Mutational analysis of an antibody Fv against a glutaredoxin domain

The target was a glutaredoxin domain-containing protein from Actinomycetota: MSEVIFYGADWCSDCRRSKAQLNELGVKYELRDVEKEPEFAIQSELVAGRKNIPVILFEDGKFLVEPSNIQLADALRERGLIA

The starting binder was an antibody Fv with these heavy and light variable domains: VH: DVQLQESGPSLVKPSQTLSLTCSVTGDSVTDDAWSWIRKFPGNRLEYMGYVYGKDYIFYNPSLKSRISITRDTSKNQYYLDLNSVTTEDTATYYCANRIKTYWGQGTLVTVSA VL: DIVLTQSPATLSVTPGNSVSLSCRASQSVPGFLHWYQQKSHESPRLLIKYVARRLSGIPSRFRGRGRGTRFRLSINSVETEDFGMYFCQQGDRPLVTFGGGTKLEIK

The two are predicted to dock like this:
Amino acid sequence: MSEVIFYGADWCSDCRRSKAQLNELGVKYELRDVEKEPEFAIQSELVAGRKNIPVILFEDGKFLVEPSNIQLADALRERGLIA
Amino acid sequence: DVQLQESGPSLVKPSQTLSLTCSVTGDSVTDDAWSWIRKFPGNRLEYMGYVYGKDYIFYNPSLKSRISITRDTSKNQYYLDLNSVTTEDTATYYCANRIKTYWGQGTLVTVSA
Amino acid sequence: DIVLTQSPATLSVTPGNSVSLSCRASQSVPGFLHWYQQKSHESPRLLIKYVARRLSGIPSRFRGRGRGTRFRLSINSVETEDFGMYFCQQGDRPLVTFGGGTKLEIK
Repeated sequence: MSEVIFYGADWCSDCRRSKAQLNELGVKYELRDVEKEPEFAIQSELVAGRKNIPVILFEDGKFLVEPSNIQLADALRERGLIA
Repeated sequence: DVQLQESGPSLVKPSQTLSLTCSVTGDSVTDDAWSWIRKFPGNRLEYMGYVYGKDYIFYNPSLKSRISITRDTSKNQYYLDLNSVTTEDTATYYCANRIKTYWGQGTLVTVSA
Repeated sequence: DIVLTQSPATLSVTPGNSVSLSCRASQSVPGFLHWYQQKSHESPRLLIKYVARRLSGIPSRFRGRGRGTRFRLSINSVETEDFGMYFCQQGDRPLVTFGGGTKLEIK
């Protein structure tokens, strides 16, 4: 069961950057491709209130939209997903 | 402000097709996911399906052989057709958009001989 | 399908007292648990999305919490306008499902 859900698309450079950060930090996440699965596009917009990606959703219902690497690392640390 | 209004017959005979219209103001039926939800006697809610974007459609598998959801963008309306109804299809039917979470007022449809 | 089980089915309360409504999911729904209110002769109204995010205009006496498969809606100091049905809803799967509801009624 993944504690992090990642909404994104292959063409999105911010998505590639944040995925690379998660991979480098060893954080497991569930990738939800909004271009390939229309259901995930709906979910992403419902979560964020806007169409921007990536949207990164945590188990506590909090989320980030297009976060900087610092913002994502802070959110992960807050939740004990990294040191 | 987004407003949704259901319209259609309140009484349908078994084996017929239940047809409802949702009229939308304040938003475009092309911009959100547009759904039908029903509430049975006894307060059980069931999500029936939705249309999204250009031509994506999702149907509840329990209804997949009987349900059709379509849109008319020129009238800014979307529709429910439910074929071969039985008395178990008696419910209050709601139209709703999924992302912005506006709901119509609901329309009771009774299926009775 | 994800089954949502709400308890109790009916909750009788005197205005001014606090209550807590339970929703249990048959599978984990990470963050995708929502709460609706439906008063008599009205459409459902979304109160809380994503476990704890109150919508604009929803009084702070409504609070959600939980994770995984166990979720609760709390109403501190119930007011007479709060009586009605409360449904939890999951949206983690393409097939959206609702709980069976809790009726909040005056004692």

The site centred on the target helix containing Pro38, Glu39, Ile42, Gln43, Leu46 and Val47. Beside it lay strands bearing Ile5, Tyr7, Arg32, Leu57 and Phe63, and a loop bearing Glu59 and Asp60. The heavy chain met the beginning and middle of the helix, while the light chain reached along it and onto the strands.

All structures and binding outcomes described here were computed, and none came from an assay. Each variant was compared with the template, the best design at that point. Numbering is sequential along each chain. Binder residues are marked heavy or light, and unmarked residues belong to the target.

The predicted effect of heavy Y56V, in CDR-H2, was in a word neutral. Valine rested against Pro38 as tyrosine had, suggesting that this contact did not require an aromatic ring.

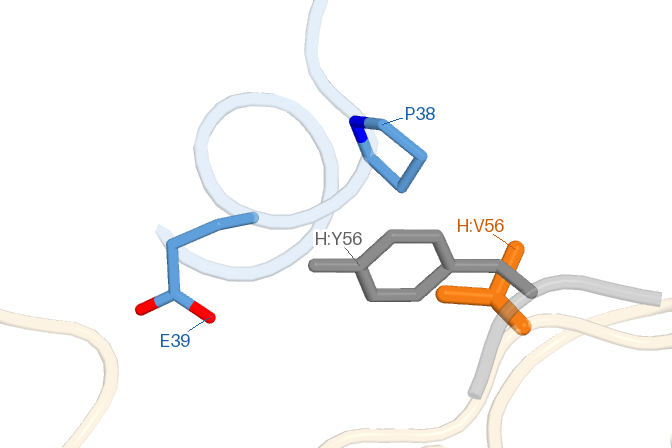
Heavy Y56V beside Pro38 and Glu39, with the old side chain in gray, the new in orange and target residues in blue. Throughout, dashed lines are the polar contacts of just the one model drawn; the text goes by what most predictions agree on, which may be fewer bonds.

The light R53W variant, altered in CDR-L2, was no different from the template in predicted binding. Arginine had hydrogen-bonded to the Val47 backbone and touched Phe63. Tryptophan instead bonded to the Gly61 backbone and lay against Lys62, apparently an even exchange.

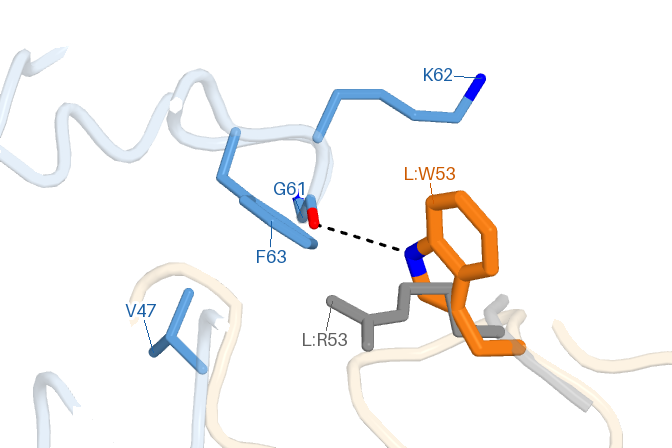
Light R53W with Val47, Gly61, Lys62 and Phe63.

Heavy Y56K + light R53G was probably indistinguishable from the template in modelled affinity. Lysine maintained the contact with Pro38, whereas glycine made no lasting contact with the target. The interactions of light Arg53 thus seemed dispensable, although compensation by the lysine could not be excluded.

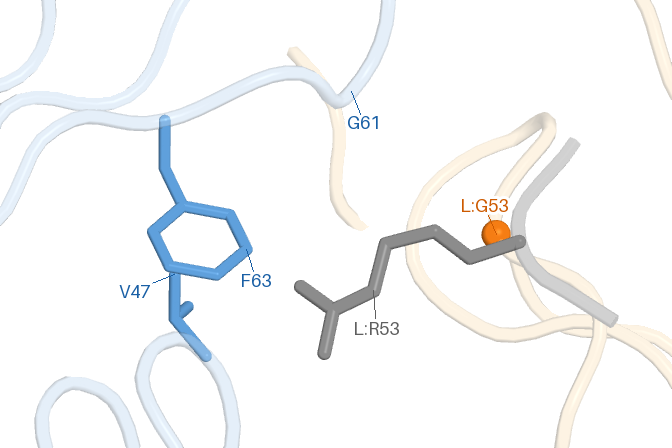
Light R53G with Val47, Gly61 and Phe63.

When the binder carried heavy R98L, in CDR-H3, its predicted affinity fell sharply. Arginine had formed a salt bridge with Glu39 and packed against Ile42. Leucine cannot pair with a carboxylate, but the complex could not be modelled reliably, so its contacts remained unknown.

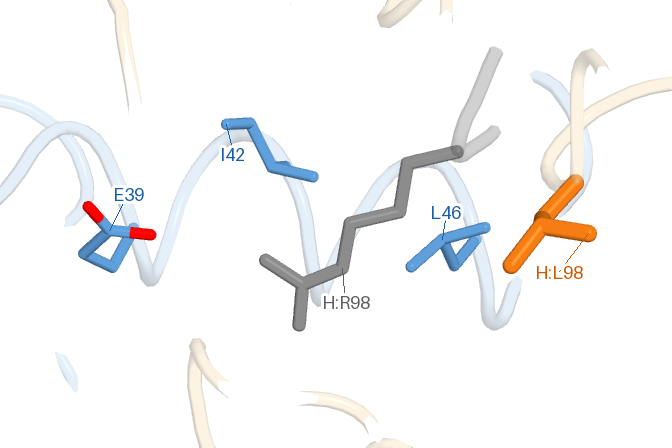
Heavy R98L with Glu39, Ile42 and Leu46.

In the heavy Y52V variant, the computed association with the target was weaker than in the template. This CDR-H2 tyrosine had covered Pro38, Ala41 and Ile42, of which valine reached only Ile42. Heavy Ile99 also lost contact with Ile42. A broad side chain appeared necessary to span this part of the helix.

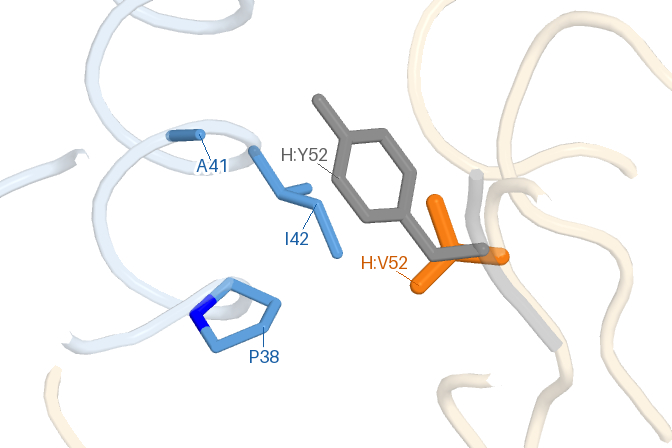
Heavy Y52V with Pro38, Ala41 and Ile42.

For heavy R98Q, the prediction could be summed up as worse. Glutamine, polar but uncharged, gave up the salt bridge and the Ile42 contact and only grazed Leu46. The hydrogen bond from heavy Tyr50 to Glu39 also disappeared, implying that the arginine helped to position its neighbours.

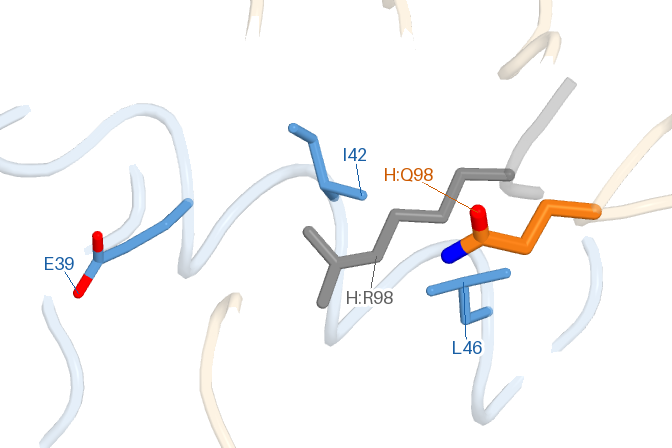
Heavy R98Q with Glu39, Ile42 and Leu46.

The heavy R98A + light D92E variant was predicted to be a weaker binder than the template. In CDR-L3, glutamate preserved the aspartate's salt bridge with Arg32 and backbone hydrogen bond to Gln43. Alanine, however, left Glu39 without its charged partner, and heavy Tyr50 again let go of it. This implicated heavy position 98, though the pair alone could not establish that.

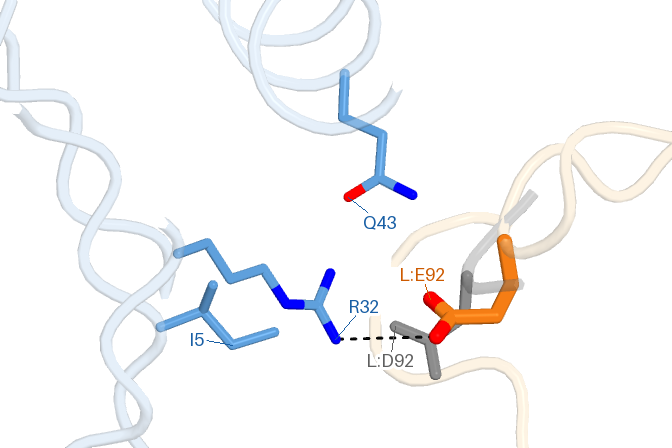
Light D92E with Ile5, Arg32 and Gln43.

Heavy Y56F + light G91I probably bound more loosely than the template, according to the prediction. Phenylalanine stayed on Pro38. In CDR-L3, isoleucine gained contact with Leu46 but lost the glycine's backbone hydrogen bond to Gln43, while heavy Ala33 and heavy Arg98 came away from Ile42. Its bulk may have displaced the helix, but neither mutation was tested separately.

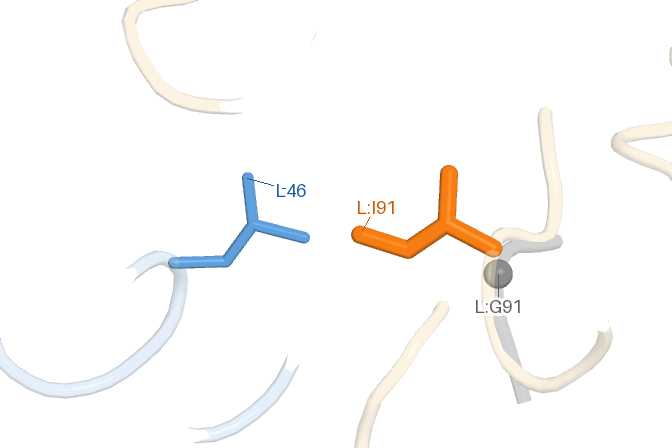
Light G91I with Leu46.

With heavy R98Y, the expected affinity for the target dropped. Tyrosine settled on Leu46 in place of Glu39 and Ile42, and the bond from heavy Tyr50 to Glu39 was lost once more. Aromatic packing seemed a poor substitute for a positive charge here.

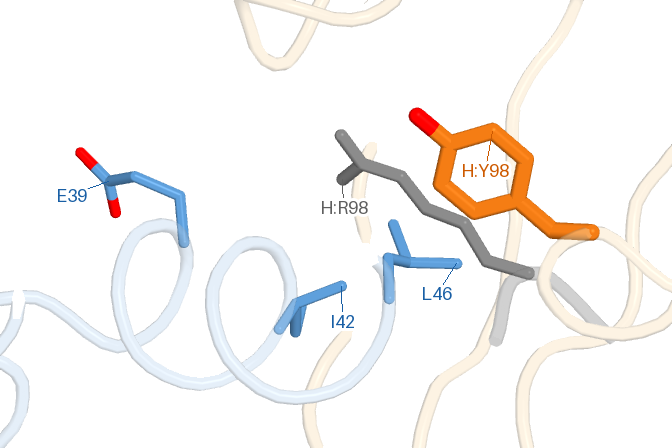
Heavy R98Y with Glu39, Ile42 and Leu46.

In the variant with light D92E alone, the modelled interaction was about as strong as in the template. The longer acid retained both the Arg32 salt bridge and the backbone bond to Gln43. This supported heavy R98A as the cause of the earlier paired loss.

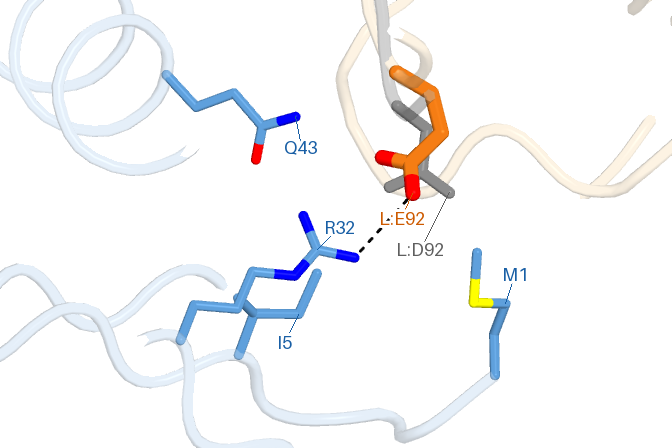
Light D92E with Met1, Ile5, Arg32 and Gln43.

The one-word prediction for light D92N was better, and this variant became the template. Asparagine surrendered the Arg32 salt bridge and the Gln43 hydrogen bond, merely brushing Gln43, while light Val51 gained contact with Asp60. These contacts did not readily explain the gain. Since aspartate and glutamate had performed alike, removing negative charge near an acid-rich surface may have helped.

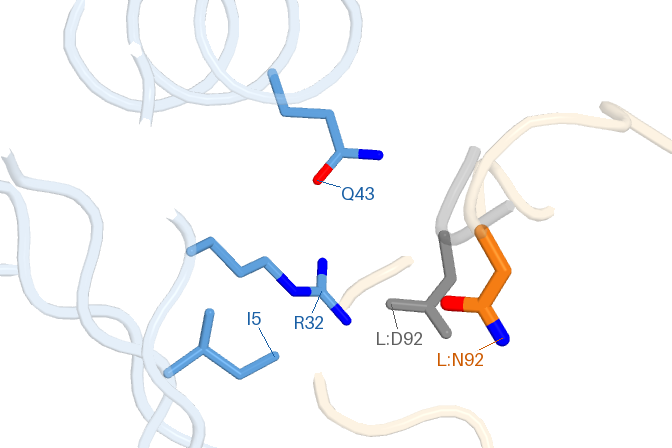
Light D92N with Ile5, Arg32 and Gln43.

The light F32H variant, altered in CDR-L1, was a stronger predicted binder than the template and replaced it. In that template, phenylalanine had packed against Ile5, Arg32, Gln43 and Leu57. Histidine kept Gln43 and Leu57 and added a hydrogen bond to Tyr7. A smaller ring with polar nitrogens plausibly suited this partly polar surface.

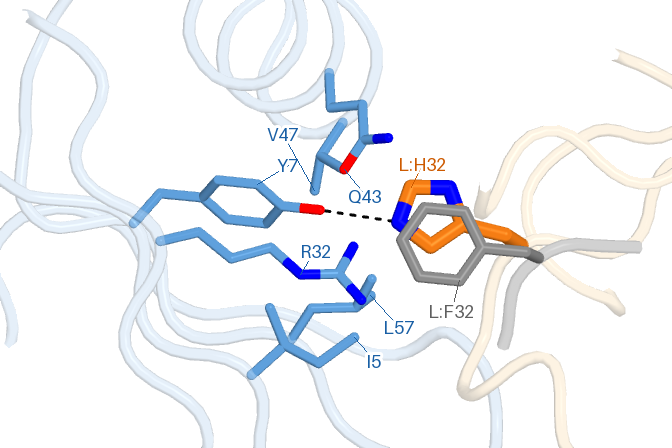
Light F32H with Ile5, Tyr7, Arg32, Gln43, Val47 and Leu57.

Light G31A + light G91T was computed as probably tighter than the template, and both mutations were carried forward. In CDR-L1, alanine traded the glycine's backbone hydrogen bond with Glu59 for packing against Leu57 and Glu59, while light His32 left Leu57. Threonine, unlike the earlier isoleucine, kept the backbone bond to Gln43, and light Lys49 in the framework gained a bond to the Leu46 backbone. Small added side chains may have improved the fit, but their individual contributions were unresolved.

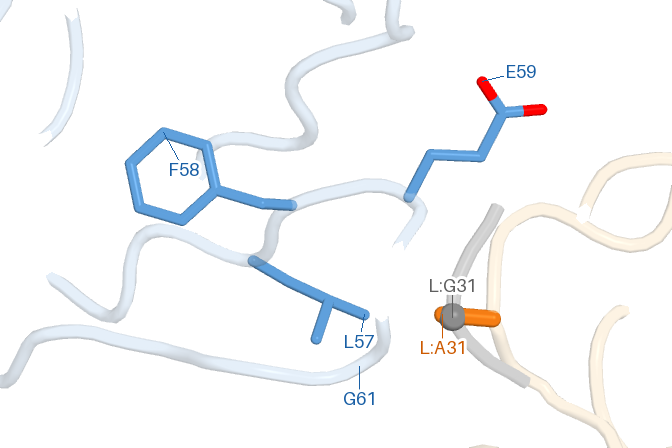
Light G31A with Leu57, Phe58, Glu59 and Gly61.

When light R53H was introduced, predicted affinity held steady. Histidine moved the hydrogen bond from the backbone of Val47 to that of Gly61 and lay along Gly61, Lys62 and Phe63. As with tryptophan, new contacts here brought no evident benefit.

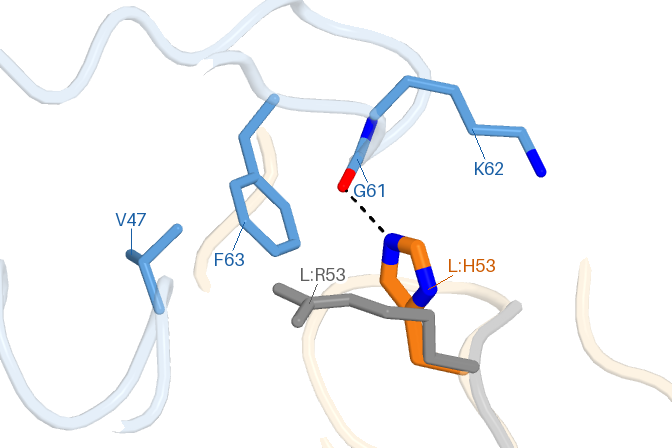
Light R53H with Val47, Gly61, Lys62 and Phe63.

In the light Y50L variant, computed binding was about as strong as in the template. Leucine retained this CDR-L2 tyrosine's contacts with Leu46 and Val47 but missed Leu57, which light His32 touched again. Hydrophobic coverage of the end of the helix appeared sufficient.

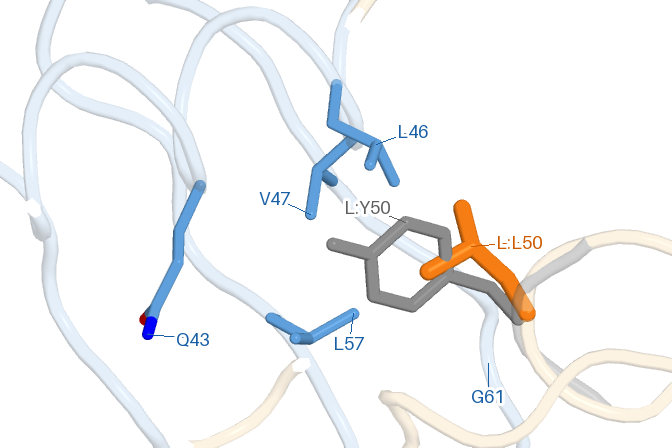
Light Y50L with Gln43, Leu46, Val47, Leu57 and Gly61.

The prediction for heavy R98Y + light R53D was, in brief, much worse. Tyrosine touched Ile42 but could not supply the Glu39 salt bridge, and aspartate lost the Val47 and Phe63 contacts without forming others. Heavy R98Y had already been unfavourable on the starting design. Replacing a second arginine with an acid may have compounded the loss against this acidic site, although light R53D was not examined alone.

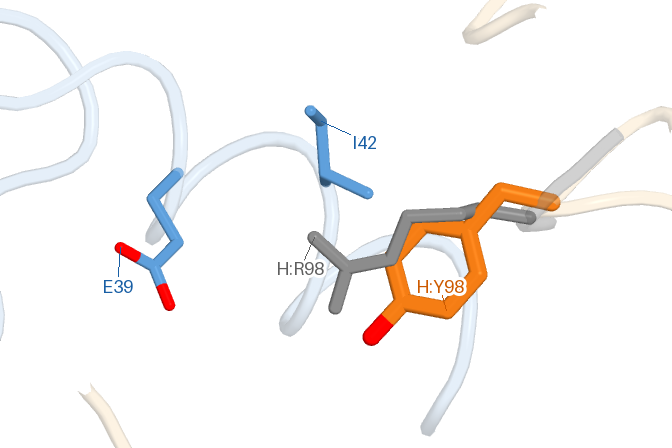
Heavy R98Y with Glu39 and Ile42.

The light H34A variant, altered in CDR-L1, matched the template in expected binding. Histidine had only skimmed Leu46 and alanine made no persistent contact, consistent with a minor role at the interface.

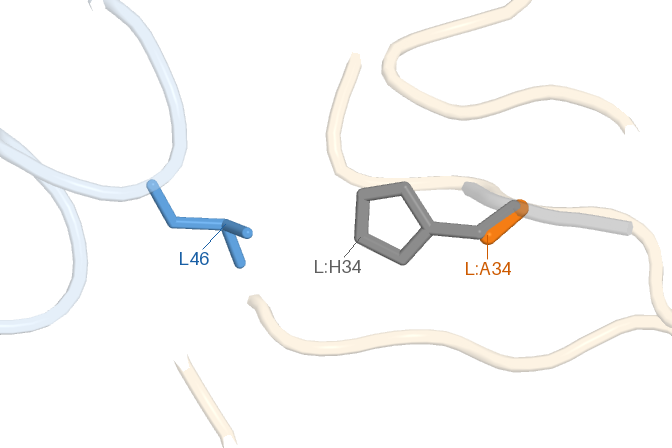
Light H34A with Leu46.

The best design overall therefore carried light G31A + F32H + G91T + D92N, with the heavy chain unchanged. It was predicted to bind far better than the starting design, through a confidently modelled interface in which light Asn92 now hydrogen-bonded to Arg32 and, through its backbone, to Gln43.

Its sequences were: VH: DVQLQESGPSLVKPSQTLSLTCSVTGDSVTDDAWSWIRKFPGNRLEYMGYVYGKDYIFYNPSLKSRISITRDTSKNQYYLDLNSVTTEDTATYYCANRIKTYWGQGTLVTVSA VL: DIVLTQSPATLSVTPGNSVSLSCRASQSVPAHLHWYQQKSHESPRLLIKYVARRLSGIPSRFRGRGRGTRFRLSINSVETEDFGMYFCQQTNRPLVTFGGGTKLEIK

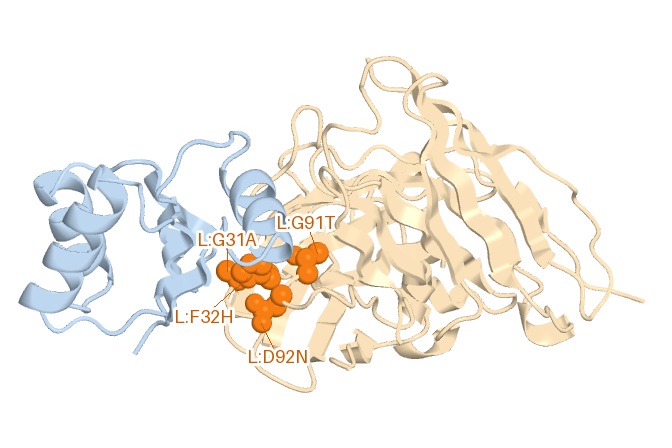
The final complex, with the target in pale blue, the binder in pale orange and side chains differing from the start as orange spheres.

Taken together, the predictions favoured a binder that gripped the helix with heavy Arg98 on Glu39, supported by heavy Tyr50, and with the broad ring of heavy Tyr52 across Pro38, Ala41 and Ile42. In the light chain, they favoured histidine at position 32 facing Tyr7, a neutral amide at 92 near Arg32, and alanine at 31 together with threonine at 91, preserving the backbone bond to Gln43. Either tyrosine or leucine at light position 50 could cover Leu46 and Val47, while heavy 56 and light 34 and 53 tolerated several changes among them. The predictions argued most clearly against replacing heavy Arg98, shrinking heavy Tyr52 or keeping an acid at light 92. More tentatively, because the evidence came from paired mutations, they disfavoured a bulky hydrophobic residue at light 91 and an acid at light 53.